Scientist: The target is an Hpt domain-containing protein from Shewanella: MEHYQQFLDTLDNDTDMVDIILNMYKEEHGEDIIKIKSSYADKNLDELFHVSHSLKGVISNFFEQEICDLLENIETSSKSGEVPPSEVIDTVCHKIEGLNQQIDKILMS

The starting antibody Fv, numbered sequentially along each chain, is: VH: EVQLVESGGSVVQPGRALRLSCAASGITISTPNMYWVRQAPGKGLEWLGVIIPYGGSTYYADSVKGRFTISRDNSKNTLYLQMNSLRIEDTAVYYCAKNNSKSLFDYYLMDVWGQGTTVTVSS VL: QSVLTQPRSVSGSPGQSVTISCTGTSSNNVGYNFVSWYQQHPGKAPKFMIYDNSNRASGVPDRFSGSKSGNTASLIISGLQAEDEADYYCSSDAGFFRLVFGGGTQLTVL

Colleague: All the structures and effects here are model predictions, untested by experiment.

Scientist: With H: and L: marking the antibody's heavy and light chains, and target residues unprefixed, what about H:Ile52Leu plus H:Leu104Tyr? The original side chains rest against Met17 and Met24, respectively.

Colleague: Predicted affinity is about the same, so the starting design remains the current lead. H:Leu52 keeps Met17, while H:Tyr104 keeps Met24 and adds hydrogen bonds to Glu27 and Glu28. Contacts with Ile20, Lys56 and His53 disappear elsewhere, perhaps cancelling the gain.

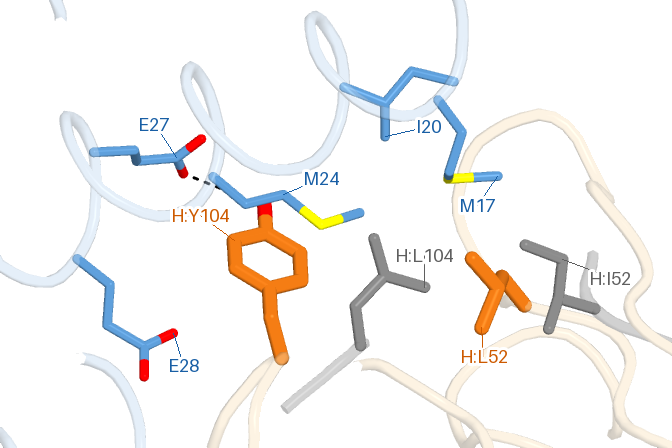
H:Ile52Leu and H:Leu104Tyr near Met17, Met24, Glu27 and Glu28, with old side chains gray, new ones orange and target residues blue. Only one of the repeated predictions is pictured each time, with dashes for its possible hydrogen bonds; the description keeps to bonds found in a majority of the models.

Scientist: And L:Arg98Asp? That CDR-L3 arginine forms a salt bridge with Asp12 and a hydrogen bond to the Thr10 backbone.

Colleague: The predicted effect is negative. Aspartate keeps neither interaction, and probably puts an unwelcome negative charge near Asp12.

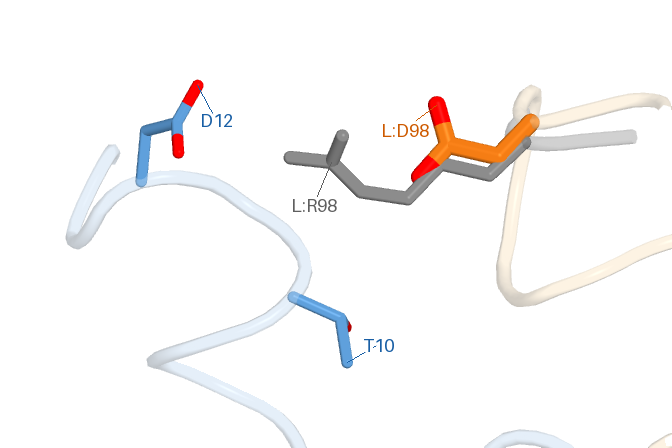
L:Arg98Asp with Thr10 and Asp12.

Scientist: Next door, L:Phe97 lies against Leu11, Met17 and Ile21. What does L:Phe97Ile do?

Colleague: It is predicted to be tolerated, without displacing the current lead. Isoleucine loses Ile21 but still covers Leu11 and Met17, so a smaller hydrophobic group seems sufficient.

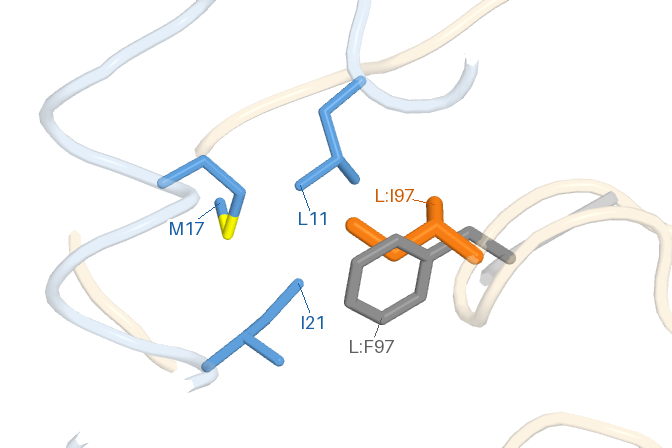
L:Phe97Ile with Leu11, Met17 and Ile21.

Scientist: Take H:Gly55Arg with L:Gly31Phe. The CDR-H2 glycine has no lasting contact, and the CDR-L1 glycine's backbone hydrogen-bonds to Lys56.

Colleague: Predicted affinity is higher, and this variant becomes the current lead. The antibody repositions, with H:Arg55 forming a salt bridge to Asp19 and L:Phe31 leaning on Asn61, though H:Lys65 loses its bridge to Asp12. Either new side chain could help by reaching surface that glycine cannot.

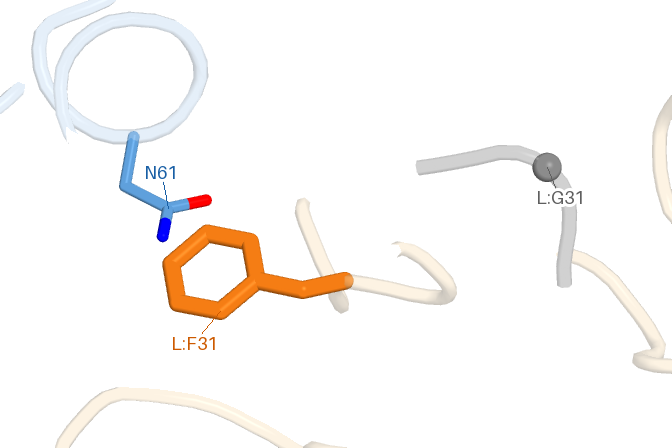
L:Gly31Phe near Asn61, with the old binder superimposed on the new pose.

Scientist: In CDR-L2, L:Asp52 hydrogen-bonds to His53. How does L:Asp52Met fare?

Colleague: It is predicted to be severely damaging. No reliable binding arrangement emerges, so its contacts are uncertain, but methionine would be a poor substitute for that polar partner.

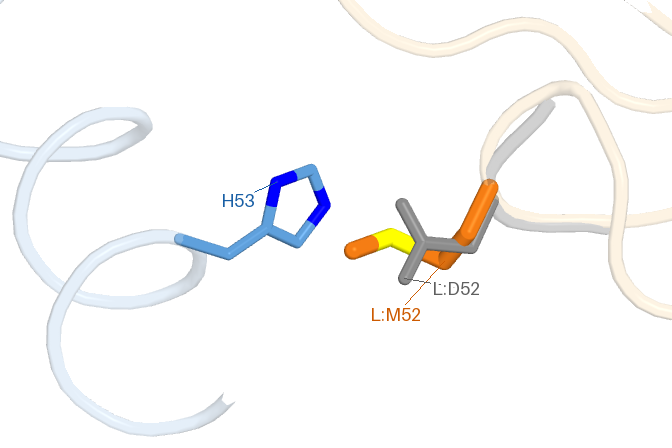
L:Asp52Met near His53, with the variant superimposed on the earlier design's pose.

Scientist: And L:Asp52Asn, at the same His53 contact?

Colleague: The modelled interaction gets weaker, though less drastically. Asparagine only grazes His53. It has aspartate's shape without the charge, so both substitutions suggest that the carboxylate matters.

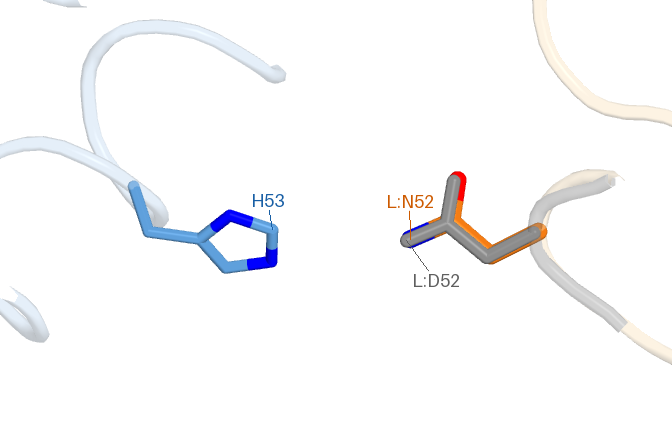
L:Asp52Asn near His53, with the old binder superimposed on the new pose.

Scientist: What about L:Phe34Val with L:Arg98Lys? In the current lead, the phenylalanine covers Gly57 and the arginine just brushes Met17.

Colleague: Predicted affinity is much lower. Neither replacement holds a contact, the antibody moves, and the Asp19 salt bridge goes. Valine may be too short to reach the helix surface that Gly57 leaves exposed, although lysine could share the blame.

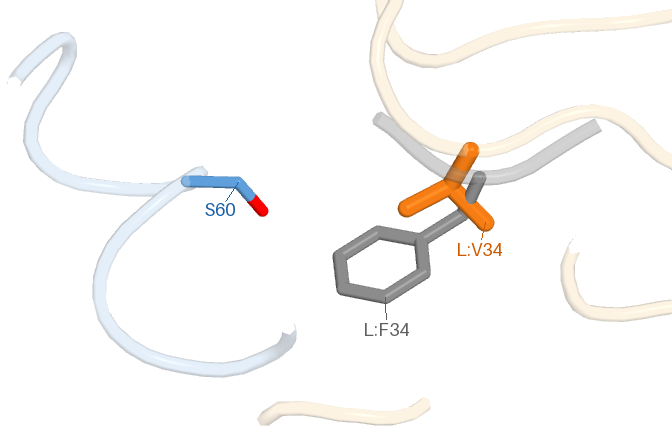
L:Phe34Val near Ser60, with the old binder superimposed on the new pose.

Scientist: Suppose L:Phe34Met replaces that ring over Gly57, alongside H:Tyr54Arg, where tyrosine sits against Ile20, Asn23 and Met24?

Colleague: That pair is expected to hurt badly. In an altered orientation, L:Met34 only skims His53 and Gly57, and H:Arg54 hardly reaches Ile20 and Met24. Flat rings may suit these surfaces better than flexible chains, but the two effects cannot be separated.

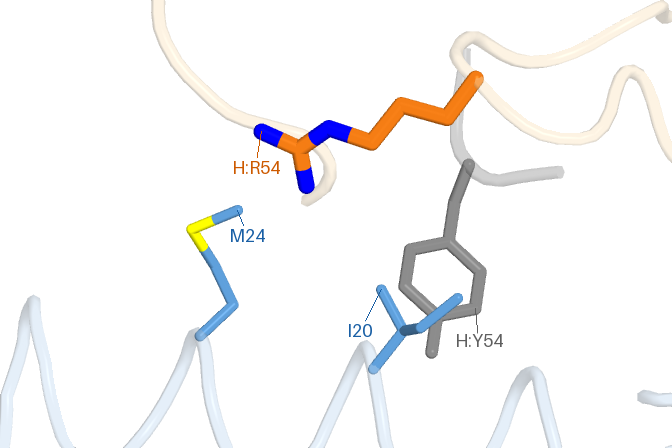
H:Tyr54Arg near Ile20 and Met24, with the old binder superimposed on the new pose.

Scientist: H:Asp106 in CDR-H3 makes no persistent target contact. What happens with H:Asp106Gly?

Colleague: The modelled interaction gets much stronger, giving a new current lead. Glycine makes no contact either, but the antibody resettles. H:Lys65 regains Asp12 and L:Phe31 extends to Ser60 and Phe63, while H:Arg55 leaves Asp19 and H:Tyr54 loses Asn23 and Met24. The benefit is presumably indirect, perhaps from a more flexible loop or less negative charge near an acidic target.

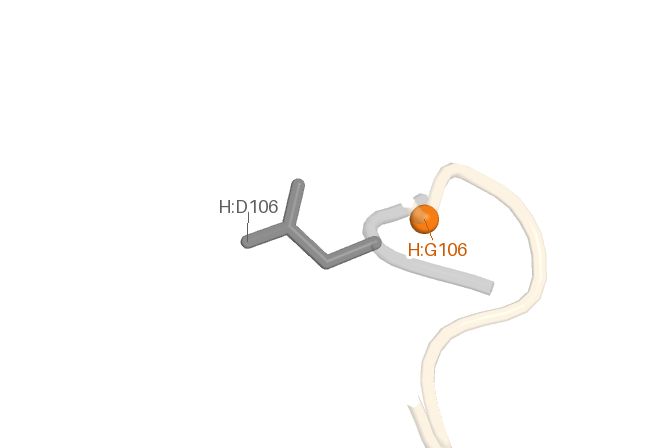
H:Asp106Gly, with no target residue close enough to be drawn.

Scientist: Consider L:Phe31Arg with L:Phe96Met. L:Phe31 touches Ser60, Asn61 and Phe63. L:Phe96 nestles among Phe7, Ile21, Val58, Asn61 and Phe62, with a backbone hydrogen bond to Asn61.

Colleague: Together they lower predicted affinity. L:Arg31 swaps the ring's contacts for a salt bridge with Glu72, and L:Met96 retains only Ile21 and Asn61. The new bridge apparently fails to repay the lost packing.

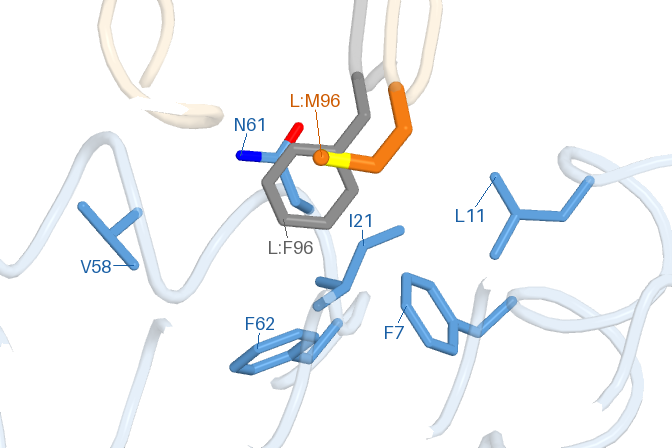
L:Phe96Met with Phe7, Leu11, Ile21, Val58, Asn61 and Phe62.

Scientist: And the same L:Phe96Met paired with L:Gly95Glu, where glycine only grazes Asn61?

Colleague: This combination is predicted to be advantageous and becomes the current lead. L:Glu95 rests against Thr10, L:Met96 again touches Ile21 and Asn61, and both H:Ile52 and H:Leu104 pick up Met17. Methionine is thus acceptable in this setting, which casts suspicion on L:Phe31Arg in the previous variant. Neither variant shows whether methionine itself helps.

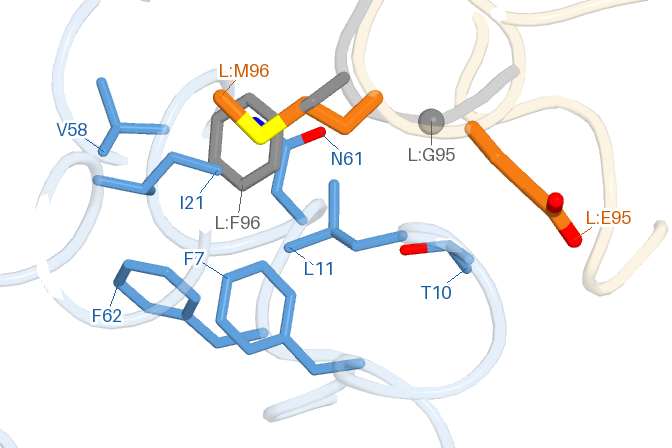
L:Gly95Glu and L:Phe96Met with Phe7, Thr10, Ile21 and Asn61.

Scientist: What of H:Ser103Asn with H:Phe105Ser? The serine hydrogen-bonds to Glu28, and the phenylalanine fits against Ile21, Met24, Tyr25 and Val58.

Colleague: The predicted effect is strongly negative. H:Asn103 scarcely reaches Glu28, and H:Ser105 loses hold of the target. Vacating that hydrophobic patch is a likely cost, though the lost hydrogen bond may also count.

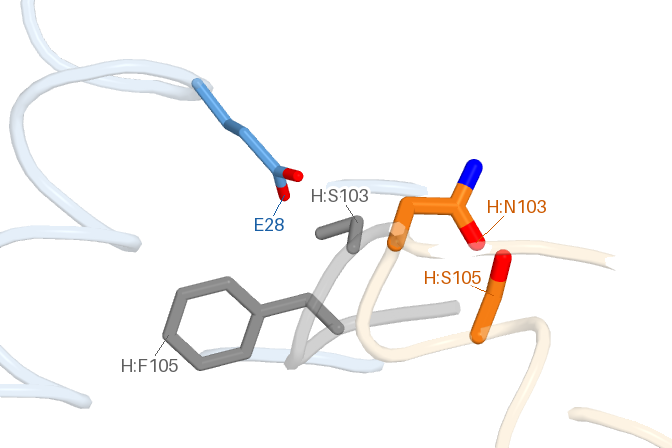
H:Ser103Asn and H:Phe105Ser near Glu28, with the old binder superimposed on the new pose.

Scientist: H:Thr58 lightly touches Asp12. What does H:Thr58Ser change?

Colleague: Predicted affinity is essentially unchanged, and the current lead stands. Serine makes the same glancing contact, so threonine's methyl group seems dispensable.

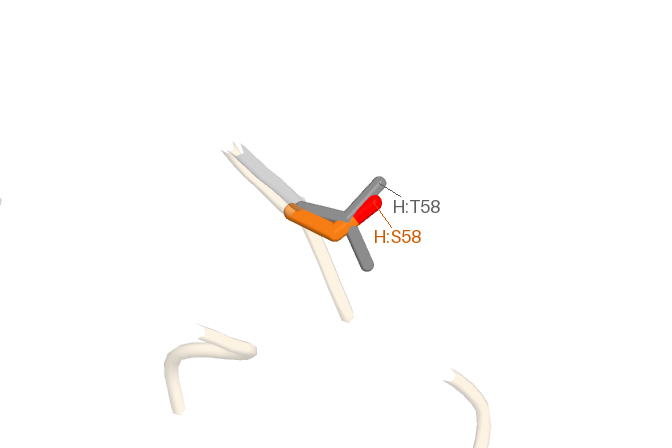
H:Thr58Ser, with no target residue near enough to be drawn.

Scientist: How about H:Ile52Arg with H:Arg55Gly? The isoleucine contacts Met17, while the arginine now bridges to Asp14 and lies along Ile20.

Colleague: The modelled interaction gets far weaker. The antibody reorients, leaving H:Gly55 without a partner and H:Arg52 just skimming Ser60 and Gln65. Placing a charge against Met17 and removing the salt bridge could both contribute.

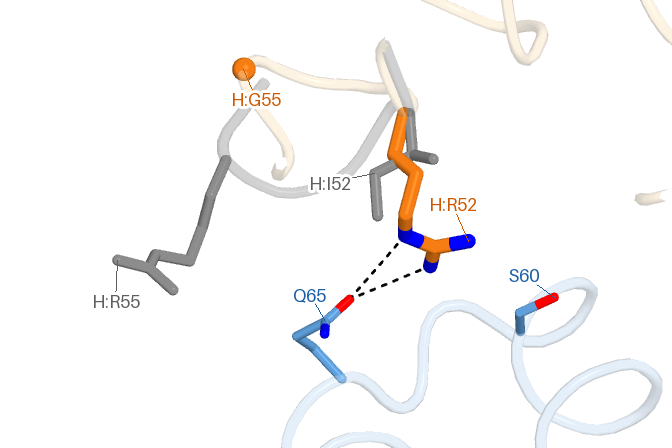
H:Ile52Arg and H:Arg55Gly with Ser60 and Gln65, the old binder superimposed on the new pose.

Scientist: Which design comes out best overall?

Colleague: The one carrying H:Gly55Arg, H:Asp106Gly, L:Gly31Phe, L:Gly95Glu and L:Phe96Met, with a confidently modelled interface and much higher predicted affinity than the start: VH: EVQLVESGGSVVQPGRALRLSCAASGITISTPNMYWVRQAPGKGLEWLGVIIPYRGSTYYADSVKGRFTISRDNSKNTLYLQMNSLRIEDTAVYYCAKNNSKSLFGYYLMDVWGQGTTVTVSS VL: QSVLTQPRSVSGSPGQSVTISCTGTSSNNVFYNFVSWYQQHPGKAPKFMIYDNSNRASGVPDRFSGSKSGNTASLIISGLQAEDEADYYCSSDAEMFRLVFGGGTQLTVL

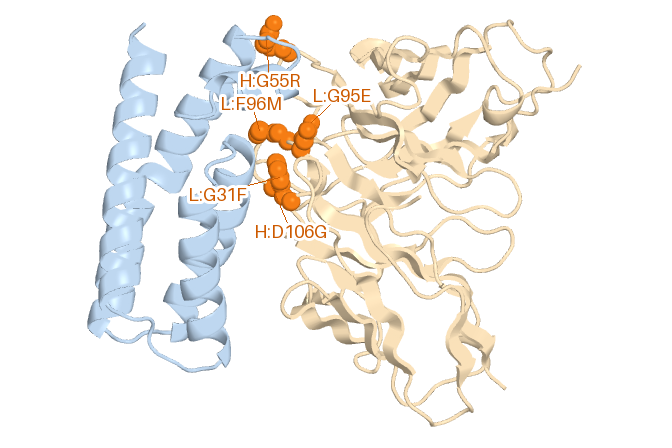
The final complex, with the target pale blue, the binder pale orange and side chains that differ from the start as orange spheres.

Scientist: So what does this target want from a binder?

Colleague: The predictions favor hydrophobic cover over Leu11, Met17, Ile20, Ile21, Met24 and Val58, supplied by H:Ile52, H:Tyr54, H:Leu104, H:Phe105, L:Met96 and L:Phe97, with some latitude at H:52, H:104 and L:97. They also favor rings at L:31 and L:34, along the stretch from His53 to Phe63, although that evidence comes from paired mutations.

Around this core, they favor L:Asp52 facing His53, H:Ser103 facing Glu28, and positive side chains at H:55, H:65 and L:98 near the target's acidic loop. Glycine at H:106 is preferred to aspartate despite making no contact. They disfavor neutralizing L:Asp52, putting an acid at L:98, and trading well-seated hydrophobic side chains for charged or much smaller ones.